# Editing a minibinder against a DUF1007 protein

The starting design is a helical minibinder of 63 residues that sits against the strands and loops of its target, a DUF1007 domain-containing protein from Arcobacteraceae.

Starting design: MEELLSRMSPADRRKFEAHVNLIPRNASPEEREKRAERIFKKFRKYMSKEDFEALKELLLRAR

Target: MKNIFLSILVMNSLAFCHPHYFLDSKLEIKEDSIRNIWKFDRLNSRILMFEFDRNRNNKFEENEKKEFIKTHFKKLKSNNYNIFLADEEGEYLIKPENSNIVFENKKVQIIFDINHKLLKETTICLIDEKIYMAYRLEELKSSFNTEIQKSEYDYCVGVYK

In silico complex, binder last:
């Protein structure tokens, strides 16, 4: 048995693949839009609220929402907001619309829309290449046929008209 | 195909596998071949011509 080699490989893999945030995500897929809801777990939600809820009323005030979007959410643009969107015509840059952040039921949620006209075969993946944010598909609503491929920290959905 | 997957970054591998595995089960042979062509175009930096022919064969047999 070559225990030294196996042990070193396993330990190194685990040390580099540790998400900071675990997100339960919801997708709502329509003909011309994709709604995303990213829900933080309770622990990370409490941490975020300590950072942004300055008057301790358990709500995001409008200026706090704008600050979060500017300082945290928009930084995801460099990694296309952790979304891979592709169809038979190409791959797409994500331009979030109607972005919002709320605190409901003790969890912080990021909500945004993607304006995208669905073609015959569309693939949508929520993948953070750095595994800083891990995505679990909690709910999928779709006007179209779908198939789902899940991994430990990310998922993909095929959408078929 | 295992050799090809080992050359990909983890994120690109998951994207590639999604394209391969999320083909509609009732796709015609023509649709499967077009799918292989689109996958080859998207992942060309990893795929040789031999990889492309293997992918076509895989998709034509897949469900």
């Amino acid at each position: 048995m070559k225990n030294i080699f196996l042990s070193i490989l396993v330990m190194n893999s685990l040390a580099f693949c540790h998400p900071h945030y675990f997100l339960d995500s919801k997708l709502e897929i329509k003909e011309d839009s994709i709604r995303n809801i990213w829900k933080f777990d309770r622990l990370n939600s409490r941490i975020l609220m300590f950072e942004f809820d300055r008057n301790r009323n358990n709500k995001f005030e409008e200026n706090e929402k704008k600050e979060f979007i500017k300082t945290h959410f928009k930084k995801l643009k460099s990694n296309n907001y952790n979304i891979f969107l592709a169809d038979e015509e190409g791959e797409y840059l994500i331009k979030p619309e109607n972005s919002n952040i709320v605190f409901e039921n003790k969890k912080v949620q990021i909500i945004f829309d993607i304006n995208h006209k669905l073609l015959k075969e569309t693939t949508i993946c929520l993948i953070d290449e750095k595994i800083y944010m891990a995505y679990r598909l909690e709910e999928l609503k779709s006007s179209f046929n779908t198939e789902i491929q899940k991994s430990e920290y990310d998922y993909c959905v095929g959408v078929y008209k | 195909m295992e050799e090809l997957l080992s050359r990909m970054s983890p994120a690109d591998r998951r994207k590639f596998e999604a394209h391969v595995n999320l083909i509609p089960r009732n796709a015609s042979p023509e649709e499967r071949e077009k799918r292989a062509e689109r996958i080859f175009k998207k992942f060309r930096k990893y795929m040789s011509k031999e990889d492309f022919e293997a992918l076509k064969e895989l998709l034509l047999r897949a469900r």

The binder's second helix lies across target F84, I127 and C156, the following loop reaches target Y160, and the third helix faces target E88 and E121. Every structure and outcome here is computed, and none comes from measurement. Each step edits the running best, initially the starting design.

## Step 1: A18→H

Binder A18 rests against target C156 and hydrogen-bonds through its backbone to target Q149. What does A18→H do?

Predicted affinity falls, and the starting design stays. No reliable pose emerges, so crowding by the larger ring is only a guess.

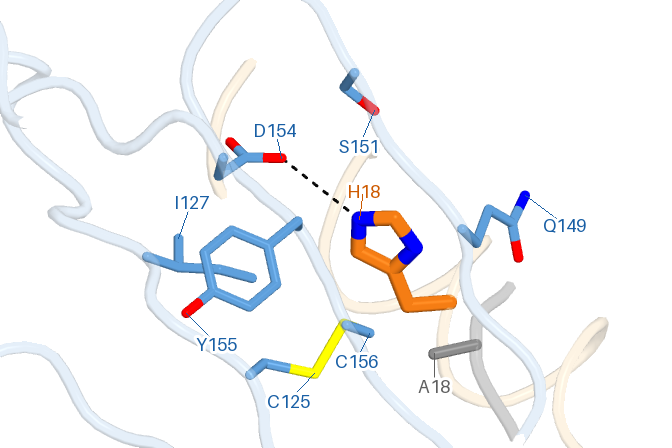
A18→H near target Q149 and C156, with the old side chain gray, the new one orange and target residues blue. The close-ups each come from a single predicted structure, whose polar contacts are dashed; the text follows the consensus of the predictions, so the two can differ.

## Step 2: H19→L and R35→K

Binder H19 touches target F84, while binder R35 forms a salt bridge with target E121. How do H19→L and R35→K fare together?

Computed binding goes up, and both edits carry forward. L19 still meets target F84, K35 has no lasting partner, and binder L22 shifts toward target E121 and T122. Leucine may suit the nonpolar ring better, but neither edit can be credited alone.

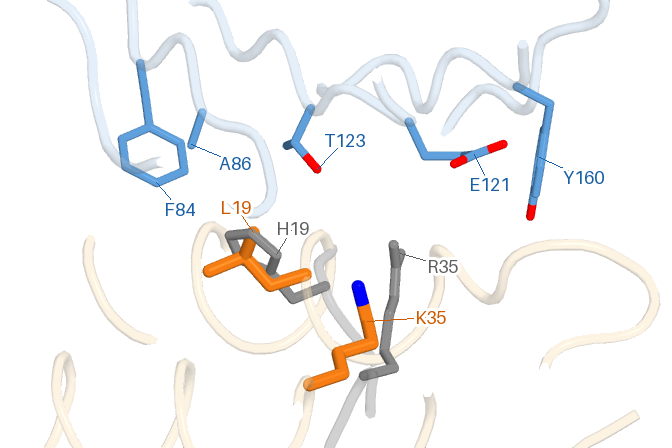
H19→L and R35→K with target F84, E121 and T123.

## Step 3: N21→Q

Binder N21, in the second helix, only grazes target E147, Q149 and Y160. What follows from N21→Q?

The calculation disfavors it, so N21 stays. Q21 hydrogen-bonds to target Q149, but the binder shifts, perhaps costing more than the new bond returns.

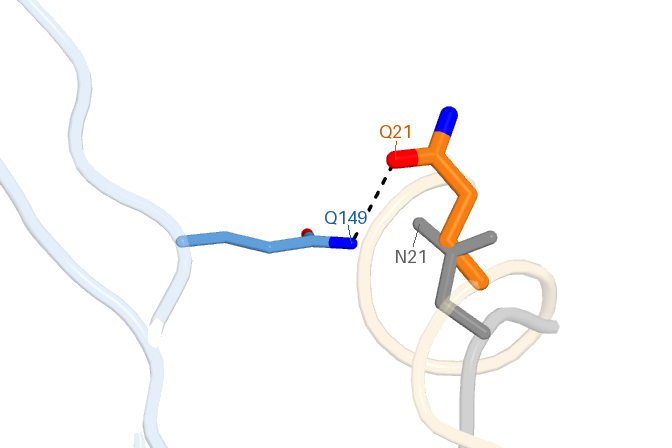
N21→Q beside target Q149.

## Step 4: K15→F

In the same helix, binder K15 lies against target F84 and I127. How does K15→F fare?

Predicted affinity falls sharply, and the edit is dropped. The binder cannot be placed reliably. A rigid ring may not fit where lysine's flexible chain does, even among nonpolar neighbors.

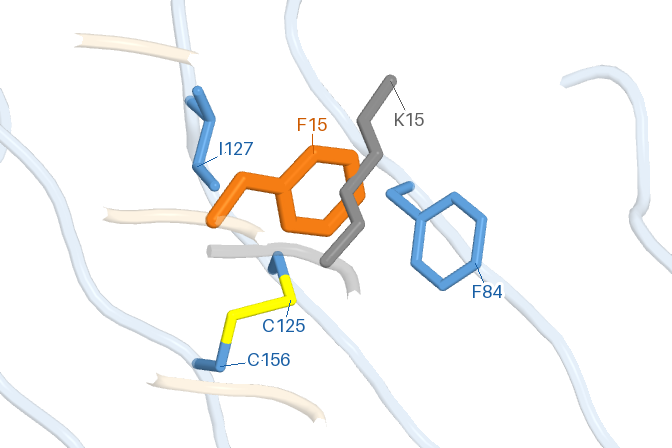
K15→F near target F84 and I127.

## Step 5: R38→K and K42→Y

In the binder's third helix, R38 forms a salt bridge with target E88, and K42 forms one with target E91 while touching target F84. What do R38→K and K42→Y bring?

Computed binding goes down, and neither is kept. In a shifted pose, K38 touches target D87 and E88, while Y42 hydrogen-bonds to the target backbone at D87 and G90. Either edit could be responsible.

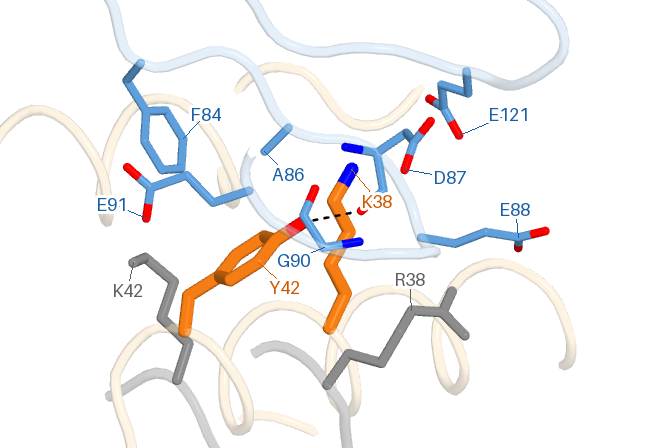
R38→K and K42→Y with target D87, E88, G90 and E91.

## Step 6: R38→H

What happens when R38→H alone replaces the binder arginine paired with target E88?

The edit is predicted to diminish binding and is set aside. H38 touches target E88 and E89 and hydrogen-bonds to the E88 backbone, without a salt bridge. A shorter, mostly neutral side chain probably suits this acidic loop less well.

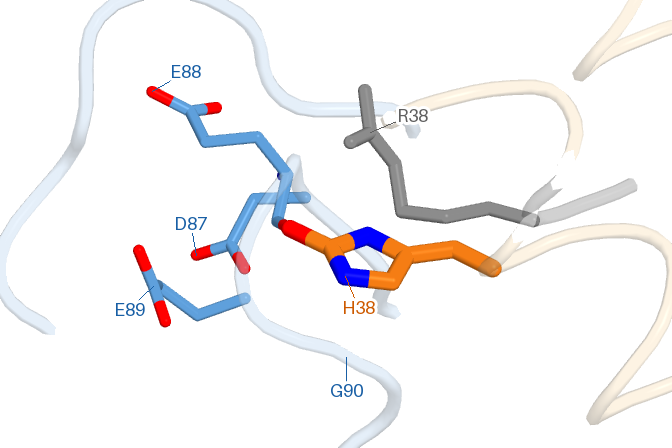
R38→H beside target E88 and E89.

## Step 7: L19→A and L22→M

Binder L19 meets target F84, and binder loop residue L22 nestles against target E121, T122, G158 and Y160. What comes of L19→A with L22→M?

The calculation strongly disfavors the pair, so both leucines stay. No dependable pose results. Alanine may leave a gap, or methionine may fit poorly; their effects cannot be separated.

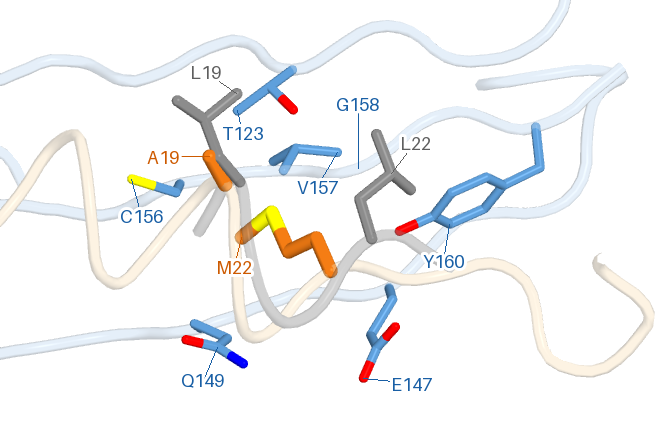
L19→A and L22→M with target T123, G158 and Y160.

## Step 8: L19→F

Binder L19 leans on the ring of target F84. How does L19→F compare?

Predicted affinity probably falls, and L19 stays. F19 touches target F84 and T123, while binder L22 changes partners. These contacts offer no clear reason for a loss.

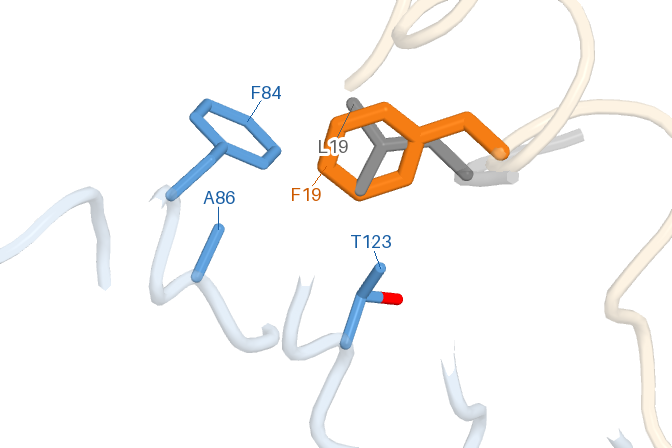
L19→F beside target F84 and T123.

## Step 9: K15→L and I23→L

Binder K15 contacts target F84 and I127, while binder I23, in the loop, just brushes target Y160. What do K15→L and I23→L do?

Computed binding goes down steeply, and both are discarded. There is no trustworthy pose. Step 4 makes losing K15 the likelier cause, though I23→L may contribute.

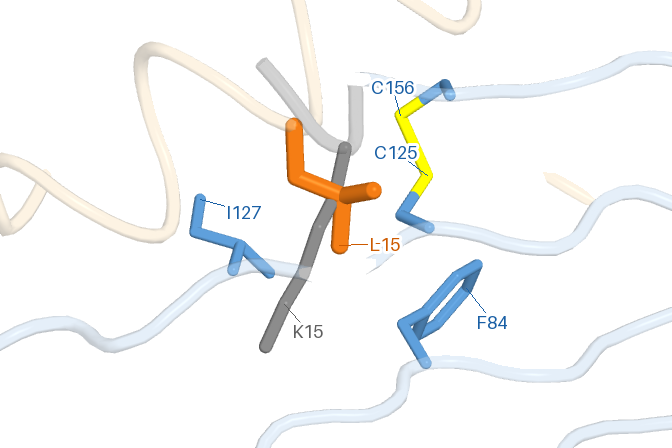
K15→L near target F84 and I127.

## Step 10: K42→M

Binder K42 touches target F84 and pairs its charge with target E91. What is the effect of K42→M?

Predicted affinity rises greatly, giving a new running best. M42 gives up the salt bridge and rests on target G90. Binder L19 gains target T123, and binder L22 moves to target E147 and Q149. A flexible, uncharged chain may fit the target loop better. Similar leucine shifts accompany disfavored edits, however, so the contacts do not fully explain the gain.

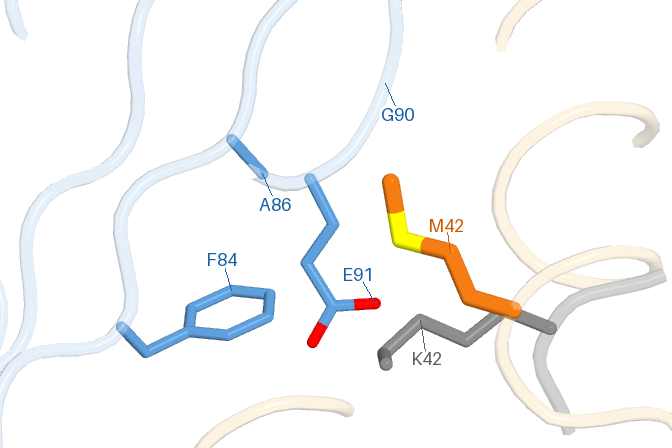
K42→M with target F84, G90 and E91.

## Step 11: I23→R

Binder I23 now has only glancing contact with target E121 and Y160. What does I23→R change?

It is predicted to boost binding and joins the running best. Backbone hydrogen bonds form from R23 to target Y160 and from binder R14 to target Q149, while binder R38 loses a salt bridge it had made with target E121. Arginine may help indirectly, by seating the backbone against the target's strands.

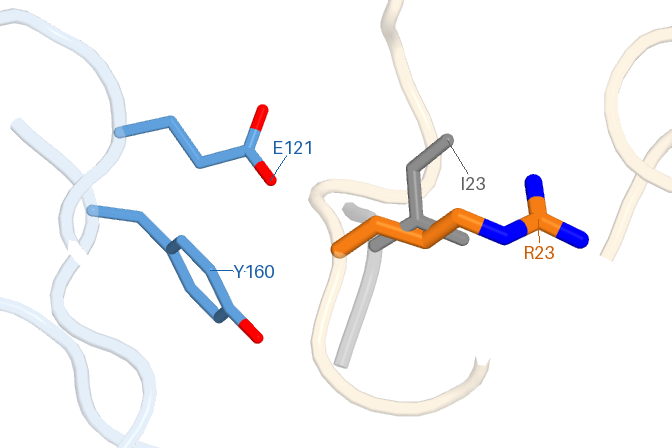
I23→R beside target E121 and Y160.

## Step 12: R23→Y and R63→Y

Binder R23 bonds through its backbone to target Y160, and the binder's terminal R63 forms a salt bridge with target E147. How do R23→Y and R63→Y fare?

Computed binding goes down, so both arginines remain. Y23 keeps the backbone bond and touches target E121, but Y63 finds no stable contact. Losing positive charge near acidic residues may hurt at either position.

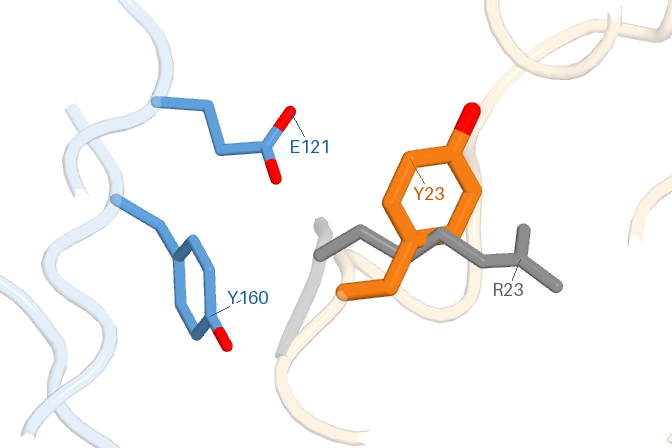
R23→Y beside target E121 and Y160.

## Step 13: R14→T

Binder R14, in the second helix, has a salt bridge to target D154 and a backbone hydrogen bond to target Q149. What follows from R14→T?

Predicted affinity is about unchanged, and R14 stays. T14 keeps the backbone bond and touches target I127, suggesting that the salt bridge adds little or that the new contact offsets its loss.

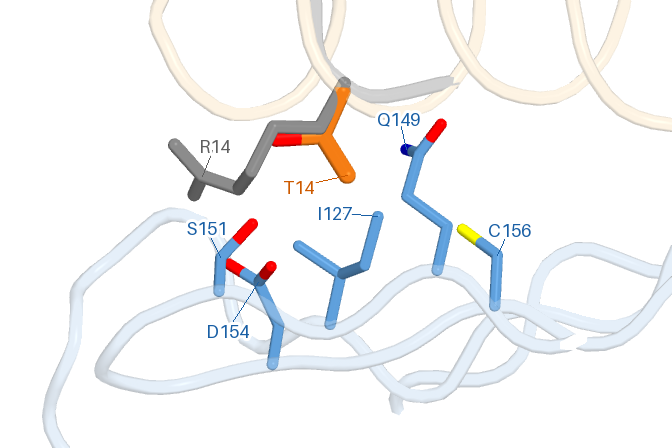
R14→T with target I127, Q149 and D154.

## Step 14: N21→D and R38→F

Binder N21 skims target E147 and Q149, and binder R38 lies against target E88. What happens with N21→D and R38→F?

The pair is heavily disfavored by the calculation and dropped. D21 holds no contact, F38 only grazes target E129, and binder R14 and M42 lose contacts. Adding negative charge and removing positive charge could each be costly on this acidic surface.

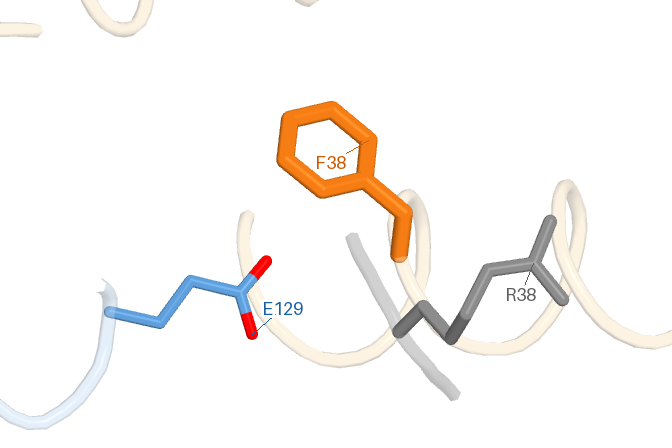
R38→F with target E129, the old binder laid onto the new pose.

## Step 15: L19→D

Binder L19 now sits against target F84 and T123. What does L19→D do there?

Computed binding goes down sharply, and leucine stays. No pose is convincing, but burying a charged group against phenylalanine would likely be costly.

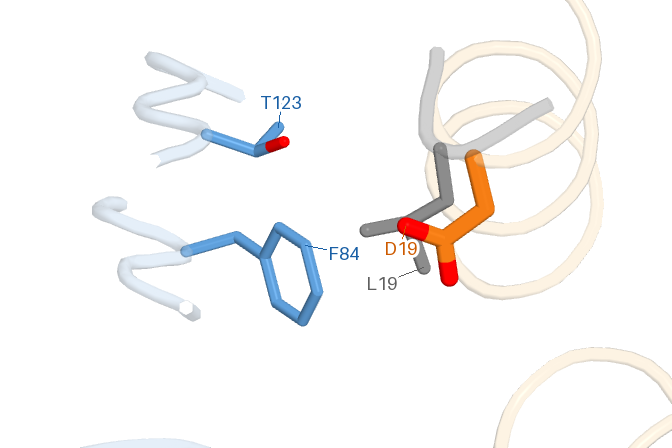
L19→D near target F84 and T123.

## Step 16: L22→N

Binder L22 covers target E147, Q149 and C156 through G158, with a backbone hydrogen bond to target Y160. How does L22→N compare?

Predicted affinity falls, so the running best stands. N22 hydrogen-bonds to target T123 and the backbone of target T122, but binder R14 and R23 lose their backbone bonds and binder R63 its salt bridge. The new polar bonds apparently cannot replace leucine's broad nonpolar fit.

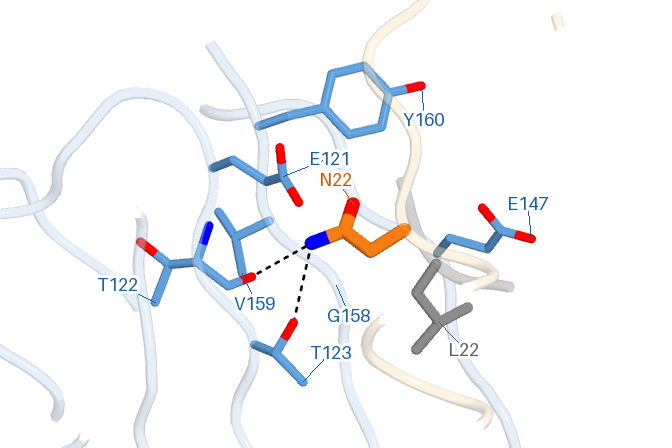
L22→N with target T122, T123 and G158.

## Step 17: R25→A

Binder loop residue R25 forms a salt bridge with target E147. What comes of R25→A?

Computed binding holds roughly steady, and R25 is retained. A25 makes no lasting contact. The bridge may be dispensable because binder R63 also pairs with target E147.

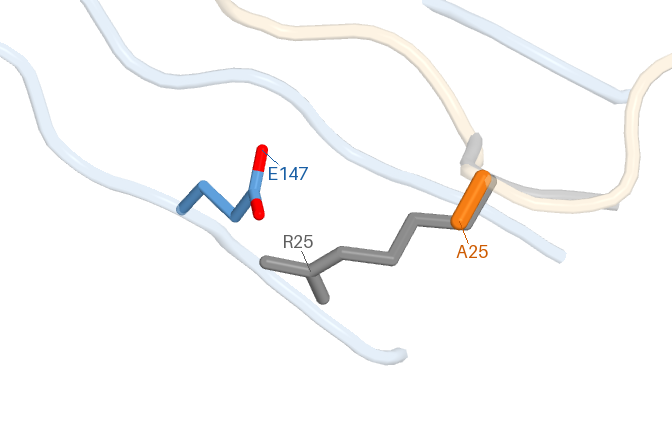
R25→A near target E147.

## Step 18: A18→H

Binder A18 still rests against target C156. What does A18→H do in the present running best?

It is predicted to diminish binding greatly and is rejected. H18 touches target Q149, K150, S151 and C156 and hydrogen-bonds to target D154, yet binder R14 and L22 lose contacts. The ring plausibly wedges its neighbors aside, consistent with step 1.

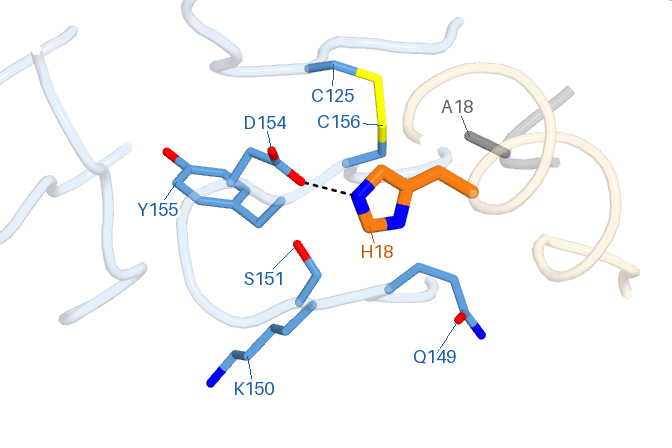
A18→H with target Q149, S151, D154 and C156.

## What this target wants

The overall best design comes from step 11 and carries H19→L, I23→R, R35→K and K42→M. Its predicted affinity is far above the start's, and its interface is modelled with confidence.

Final design: MEELLSRMSPADRRKFEALVNLRPRNASPEEREKKAERIFKMFRKYMSKEDFEALKELLLRAR

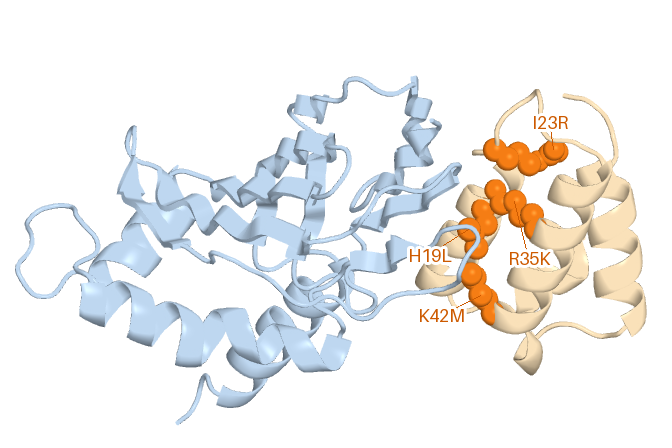
The final complex, with the target pale blue, the binder pale orange and side chains that differ from the start as orange spheres.

The predictions favor a closely fitted core on the binder: flexible K15 against target F84, small A18 against target C156, and leucines at 19 and 22 across the target's strands. Around it, they favor binder methionine at 42 by target G90, arginine at 23 by target Y160, arginine at 38 by target E88, and asparagine over glutamine at 21. Binder R14 and R25 each appear replaceable despite their salt bridges.

The calculations argue against bulk at binder position 18, negative charge at 19, a short polar side chain at 22, and replacing K15 or R38 with a ring. Extra hydrogen bonds do not reliably raise predicted affinity when they disturb the surrounding fit.